# Editing a nanobody against a Thermoproteus histidine kinase

The starting design was a nanobody of 126 residues that sat against its target mainly through the CDR2 and CDR3 loops. The target was a histidine kinase from Thermoproteus, possibly only one domain of it. All structures and outcomes here were computed, so every statement about binding is a prediction with no measured affinity behind it.

Target sequence: MKAGAIAKRPAIVVESGTTIEEAARIMAERRIGFLPVVSAGKLIGVISERDIVRAVASGVPPTAPVDEVMSREVVTVNFNDDVEAVWSLMREMDIRHIVVMRGDEIYGVISIRDFLAERIALGRLAQSPS

Starting nanobody: QVQLVESGGGLVQAGGSLRLSCAVSGRTSGISAMGWFRQAPGKEREFVATIHWSRGVALYADSVKGRFTISRDTAKNMVFLQMNSLKIEDTALYYCAVFVNPGTIGFFNEDSYNYWGQGTQVTVSS

Folding the sequences together gives this model.
Amino acid sequence: MKAGAIAKRPAIVVESGTTIEEAARIMAERRIGFLPVVSAGKLIGVISERDIVRAVASGVPPTAPVDEVMSREVVTVNFNDDVEAVWSLMREMDIRHIVVMRGDEIYGVISIRDFLAERIALGRLAQSPS
Amino acid sequence: QVQLVESGGGLVQAGGSLRLSCAVSGRTSGISAMGWFRQAPGKEREFVATIHWSRGVALYADSVKGRFTISRDTAKNMVFLQMNSLKIEDTALYYCAVFVNPGTIGFFNEDSYNYWGQGTQVTVSS
Repeated sequence: MKAGAIAKRPAIVVESGTTIEEAARIMAERRIGFLPVVSAGKLIGVISERDIVRAVASGVPPTAPVDEVMSREVVTVNFNDDVEAVWSLMREMDIRHIVVMRGDEIYGVISIRDFLAERIALGRLAQSPS
Repeated sequence: QVQLVESGGGLVQAGGSLRLSCAVSGRTSGISAMGWFRQAPGKEREFVATIHWSRGVALYADSVKGRFTISRDTAKNMVFLQMNSLKIEDTALYYCAVFVNPGTIGFFNEDSYNYWGQGTQVTVSS
């Protein structure tokens, strides 16, 4: 099974300069905890609920841009990568969300919770219709 | 801006071992990962192993897990590949590659790696 098969699509992204408050609002409205950050169509960072919590705890104002608190080392996988390899990567690197790419396009996002749900489905007969 | 030089290749009998080295010079600030890829005659270049520079976390292709070990020396800007229990199928030109921040990294994807060495030949005979 390929990473593209379990990725949530479309990827909901925000632009560089988006405020922390707006990012939080998008996360709440869309019920997601992770946003890729783009500038001029290029993936430049990622921001998670954890990053926003740290920002608030540190006194970063809600009007500050996500750029101030986002992660700039952006780990990606390809939509054709094998899900077991992606799982190993996320576990070994302690990554809770990962961006799935197709060429230069942001294809989707995988959360570790999506992996657990998919692995339970694959490992249990509940997904084996007869 | 970054130069990579591989060494340690050679001829070895099946079941034997080799240790590859890769030295990085030039503008080495921002190294985020280093890895090894290989290309057998008539085949596409394939991922072998990579190591995250600051964390020291290693990732391996399934075909080499348990036989190959990647390690790094951050003080000397070197990465190593210990290859044990070598098989004829491991015969290839082995390339060292580096990913330098800023950017996105697909650890398994050769297109993510910015700079490449010229390769060192590993030949495994029966």

Residues are numbered sequentially along each chain, without an antibody numbering scheme. In CDR3, T104 packed against target L43 and V74, while the backbone of I105 hydrogen-bonded to that of target V74 and T76, at the edge of a strand. The side chains of I105 and F107 met target V75, and F107 and F108 covered a helix face formed by target A85, L89 and M93.

CDR2 rested on the same helix, with H52, R55, V57 and L59 spread over target L89, E92 and M93, and R55 also hydrogen-bonding to the M93 backbone. Binder H52 and S32, the latter in CDR1, formed hydrogen bonds with target E73.

At each step, a script applied edits to the best design so far, called the current lead.

## Step 1: L to T at position 59, F to Y at position 108

With T59 and Y108, the nanobody was far less likely to bind, by the model. L59 had lain against target L89 and E92, and F108 against A85 and L89, but the variant had no reliable placement. Both edits brought a hydroxyl to a largely nonpolar surface, where burying it may have been costly.

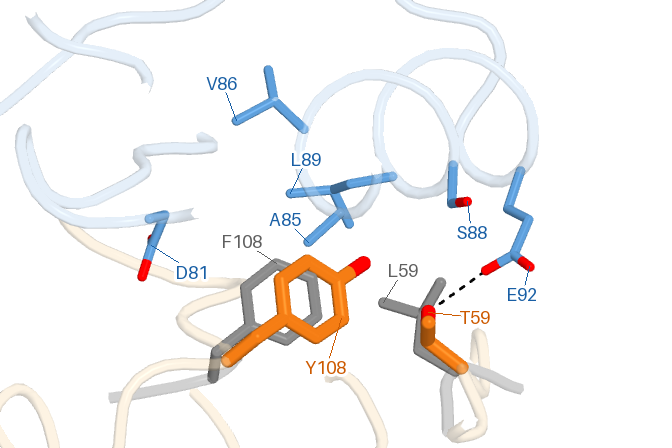
The edits L to T at position 59 and F to Y at position 108, with old side chains in gray, new ones in orange, and target residues including A85, L89 and E92 in blue. Here and below, any dashes link polar atoms that lie close in one sampled model; the text follows the consensus of the predictions, so the two can differ.

## Step 2: S to D at position 32, N to F at position 101, G to R at position 103

The combination of D32, F101 and R103 was far inferior by the score, and its position on the target was uncertain. S32 had hydrogen-bonded to target E73, a carboxylate that aspartate would tend to repel. Binder N101 had only grazed E73, and G103 the target loop from R72 to V74, so larger side chains may also have crowded that loop.

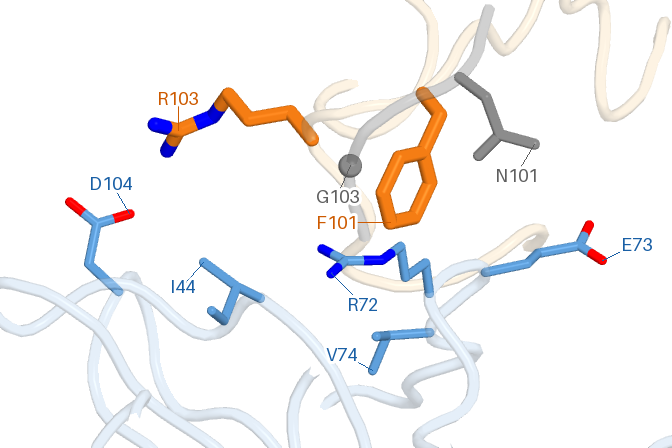
The edits G to R at position 103 and N to F at position 101, laid onto the earlier pose near target R72, E73 and V74.

## Step 3: T to Y at position 104, F to P at position 107

Introducing Y104 and P107 made binding much less likely, by the model, and left no dependable complex. T104 had contacted target L43 and V74, while F107 had spanned V75, L89 and M93. Proline removes the aromatic ring and constrains the backbone, which plausibly weakened this bridge between strand and helix.

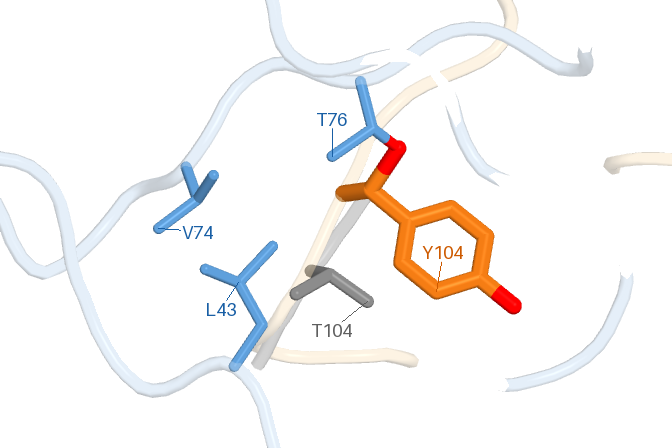
The edit T to Y at position 104, with target L43, V74 and T76.

## Step 4: G to S at position 30, T to I at position 104, G to S at position 106

The variant carrying S30, I104 and S106 was superior by the score and became the current lead. I104 kept threonine's contacts with target L43 and V74, offering them a fully nonpolar side chain. G106 had hardly reached target T76, whereas S106 hydrogen-bonded to its backbone. Position 30 had no consistent contact before or after.

A better fit along the strand is a reasonable inference, although no single edit can be credited. The gain came even though binder S32 and H52 lost their hydrogen bonds to target E73.

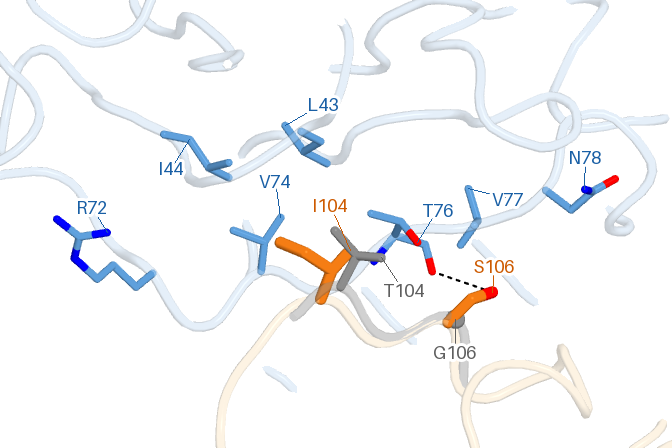
The edits T to I at position 104 and G to S at position 106, with target L43, V74 and T76.

## Step 5: R to K at position 55, G to E at position 103, S to L at position 106

By the model, K55, E103 and L106 together were far less likely to bind. No trustworthy pose emerged. In the current lead, all three positions made hydrogen bonds to the target backbone: R55 at M93, G103 at V74 and S106 at T76. Lysine lacks arginine's reach, leucine lacks serine's hydroxyl, and glutamate may have been too bulky for a place where glycine approached closely.

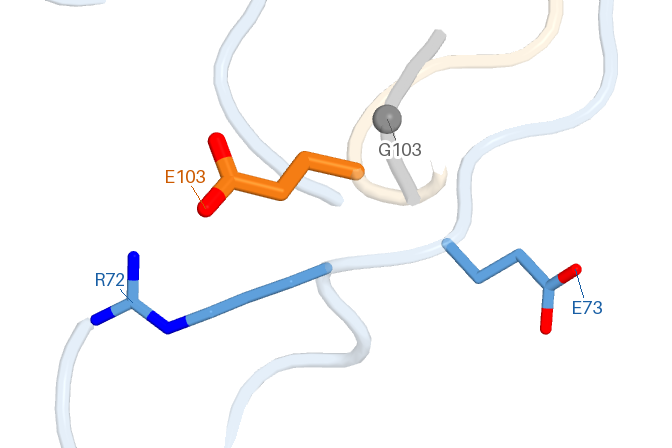
The edit G to E at position 103, with target R72 and E73.

## Step 6: P to G at position 102, F to D at position 107

Pairing G102 with D107 gave a far inferior design by the score, which could not be placed with confidence. P102 had made no lasting contact, but F107 had rested on target V75 and L89. A carboxylate suits that hydrophobic patch poorly, and as in step 3, the decline accompanied loss of the ring.

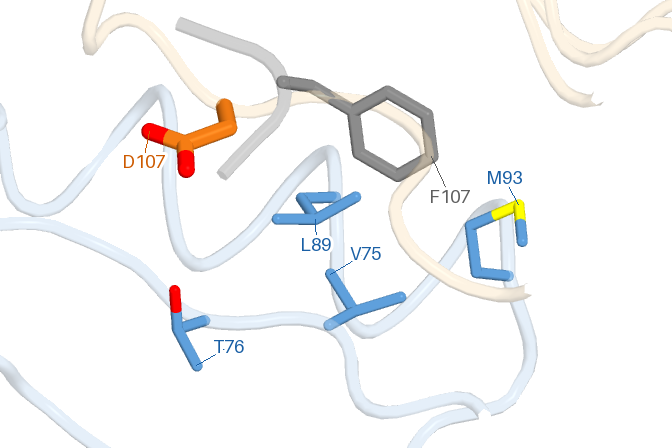
The edit F to D at position 107, laid onto the earlier pose with target V75, L89 and M93.

## Step 7: L to F at position 59, I to Y at position 104, I to V at position 105

With F59, Y104 and V105, the design was inferior by the score. Yet F59 extended leucine's contact with target L89 to E92 and M93, and Y104 added target T76 and M101 to L43 and V74. V105 preserved the backbone pairing and the contact with target V75. Binder S32 and H52 regained their bonds to target E73, and S106 gained one to T76.

These contacts do not explain the decline. They do show that tyrosine could be accommodated at position 104, which points toward P107 as the larger problem in step 3.

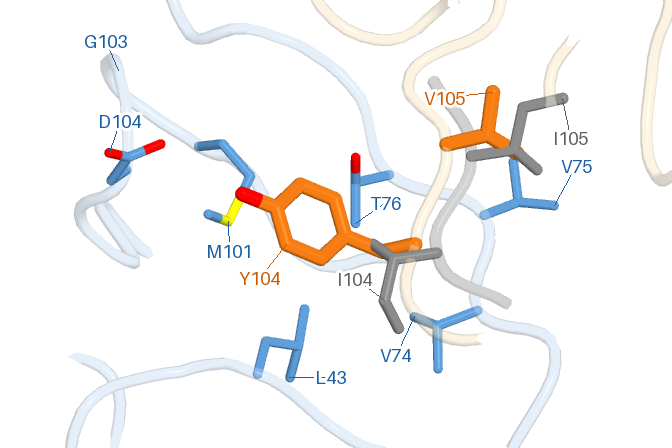
The edits I to Y at position 104 and I to V at position 105, with target L43, V74, V75, T76 and M101.

## Step 8: S to F at position 29, V to I at position 57

Adding F29 and I57 made the nanobody more likely to bind, by the model, and both were carried forward. Position 29 had no regular contact with the target in either form. I57 lay against target E92 and M93, as valine had. Its extra carbon may have filled that space better, though an indirect effect of F29 remains possible.

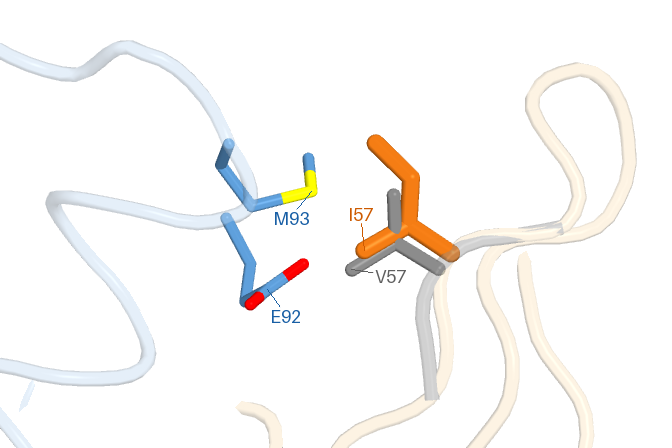
The edit V to I at position 57, with target E92 and M93.

## Step 9: F to Q at position 99, P to R at position 102

The Q99 and R102 variant proved superior by the score and took over as the current lead. Neither new residue touched the target consistently, although P102 had by then been lying against target E73. Elsewhere, H52 recovered its hydrogen bond to E73, and I105 traded its packing on target V75 for E73. An unfavorable approach between binder D62 and target D82 also disappeared. The benefit therefore appeared indirect, perhaps arising from a small shift in how the loops sat.

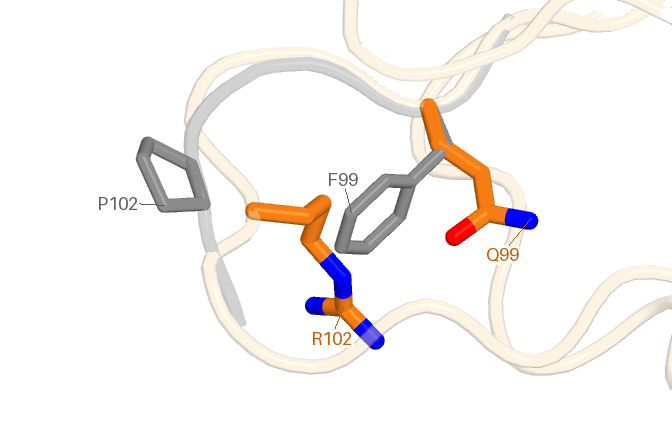
The edits P to R at position 102 and F to Q at position 99, with the old binder laid onto the new pose and no target residue near enough to be drawn.

## Step 10: R to T at position 55, G to K at position 103, F to I at position 108

The score rated the design with T55, K103 and I108 far inferior. Its binding mode was unresolved. Threonine was probably too short to reproduce the bond from R55 to the target M93 backbone, and isoleucine offered less surface than F108 had laid across target D81, A85 and L89. Lysine again put bulk where G103 had paired with target V74.

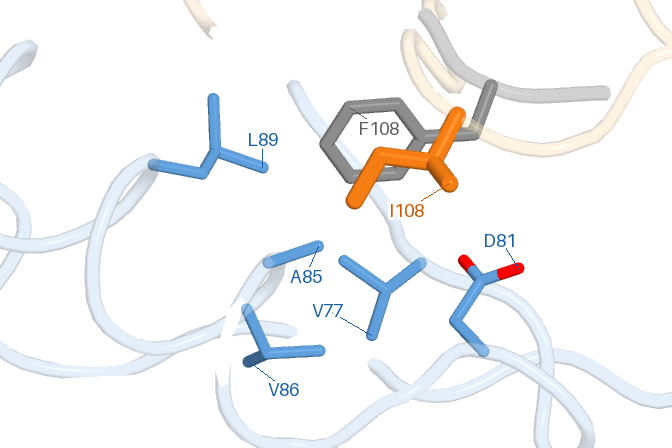
The edit F to I at position 108, with target D81, A85 and L89.

## Step 11: R to Y at position 55, I to L at position 57

Binding became far less likely, by the model, with Y55 and L57, and no credible pose remained. R55 had both packed on target M93 and bonded to its backbone, with I57 alongside on E92 and M93. Tyrosine presents different hydrogen-bonding geometry, and leucine lacks the branch near the backbone shared by valine and isoleucine. Either could have disturbed the fit.

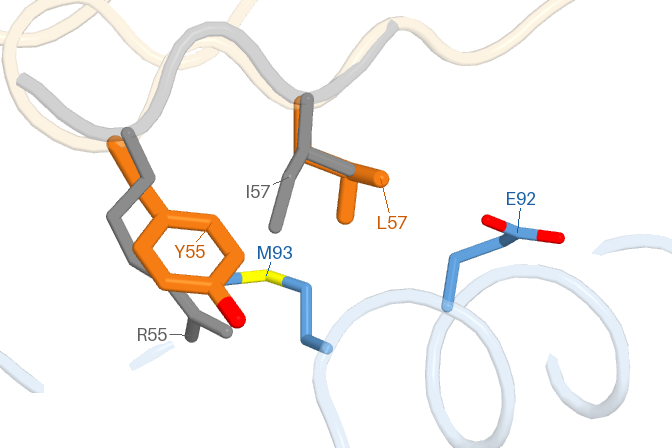
The edits I to L at position 57 and R to Y at position 55, with target E92 and M93.

## Step 12: S to G at position 106, F to L at position 108

Combining G106 with L108 was far inferior by the score. This variant retained a pose, so the losses could be seen. G106 merely brushed target T76, where serine had made a hydrogen bond, and L108 reached only A85, giving up D81 and L89. The starting design had also carried G106, which suggests that the smaller side chain at position 108 contributed.

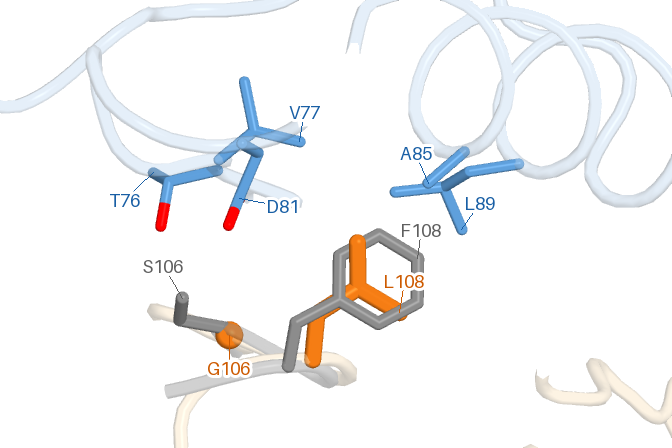
The edits F to L at position 108 and S to G at position 106, with target T76, D81, A85 and L89.

## Step 13: H to R at position 52, I to R at position 104, I to R at position 105

Arginine at all three positions left the nanobody much less likely to bind, by the model, with no well-defined complex. H52 had engaged target E73 and M93, I104 had covered L43 and V74, and I105 had packed on E73 while pairing with the V74 and T76 backbone. Although arginine could complement E73, these long, charged side chains probably disrupted the close nonpolar packing.

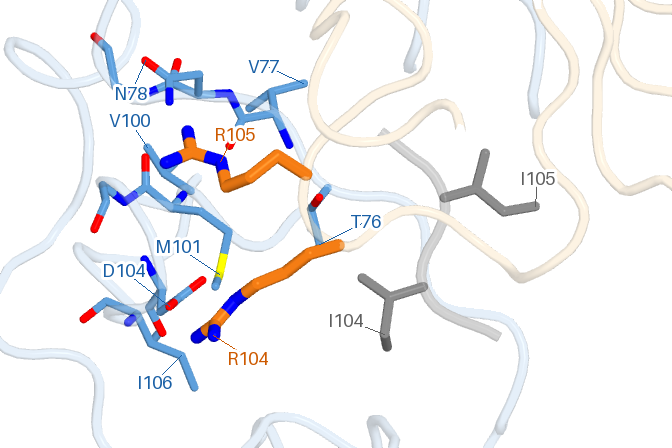
The edits I to R at positions 104 and 105, laid onto the earlier pose near target T76, V77 and M101.

## Step 14: I to V at position 104, S to N at position 106

The design with V104 and N106 was about level by the score, and the current lead was kept. V104 still met target L43 but lost V74, while N106 hydrogen-bonded to target N78 in place of the T76 backbone. Both edits may have been tolerated, or their effects may have offset each other.

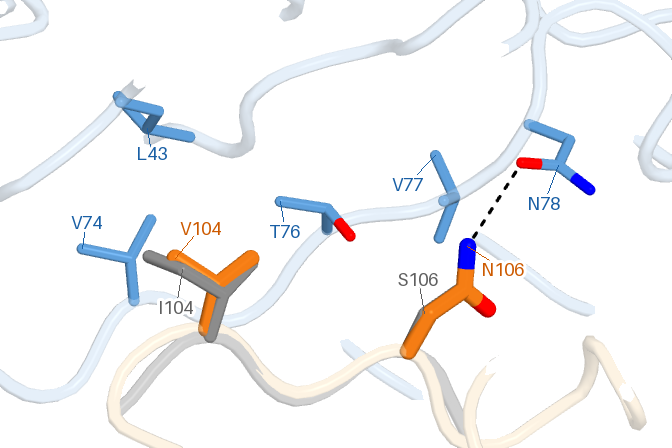
The edits I to V at position 104 and S to N at position 106, with target L43, V74, T76 and N78.

## Step 15: R to S at position 55, S to P at position 106, F to N at position 108

By the model, the variant bearing S55, P106 and N108 was far less likely to bind. It could not be positioned reliably. Serine lacks the length with which R55 reached target M93, proline cannot donate the bond S106 made to T76, and asparagine is a small, polar substitute for the ring over A85 and L89. Several anchors were probably weakened together.

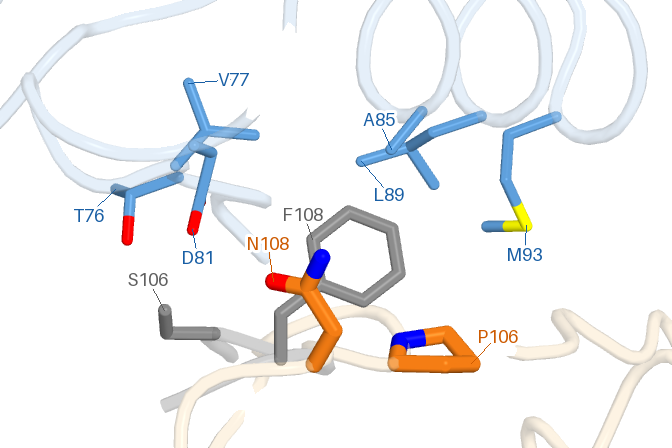
The edits F to N at position 108 and S to P at position 106, laid onto the earlier pose with target T76, D81, A85 and L89.

## The final design

The best design overall came from step 9. It carried F29, S30, I57, Q99, R102, I104 and S106, was far superior to the start by the score, and had a confidently predicted interface.

Final nanobody: QVQLVESGGGLVQAGGSLRLSCAVSGRTFSISAMGWFRQAPGKEREFVATIHWSRGIALYADSVKGRFTISRDTAKNMVFLQMNSLKIEDTALYYCAVQVNRGIISFFNEDSYNYWGQGTQVTVSS

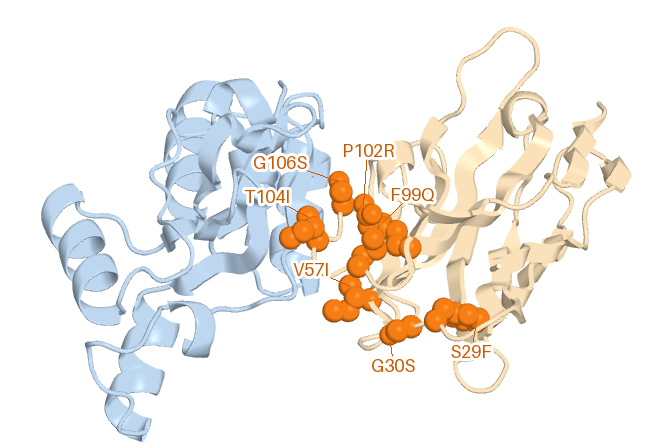
The final complex, with the target in pale blue, the binder in pale orange, and side chains that differ from the start as orange spheres.

## What the predictions favor against this target

Because edits always came in groups, the preferences at individual positions are inferences. Along the target's strand edge, the predictions favor a CDR3 that pairs its backbone with V74 and T76. That means glycine at binder position 103, a branched nonpolar residue at 104 against target L43, isoleucine at 105, and a small hydrogen-bonding side chain such as serine at 106.

On the helix, they favor phenylalanine at binder positions 107 and 108, covering target A85, L89 and M93 along with nearby V75 and D81. CDR2 completes the interface, with H52 bonding to target E73, R55 bonding to the M93 backbone, and I57 and L59 packing around L89, E92 and M93.

The edits to avoid are replacing binder R55, G103, F107 or F108, since every variant that did so fared far worse, and putting charge on the hydrophobic patches. Extra contacts alone did not ensure a better prediction, while edits away from the interface could accompany one.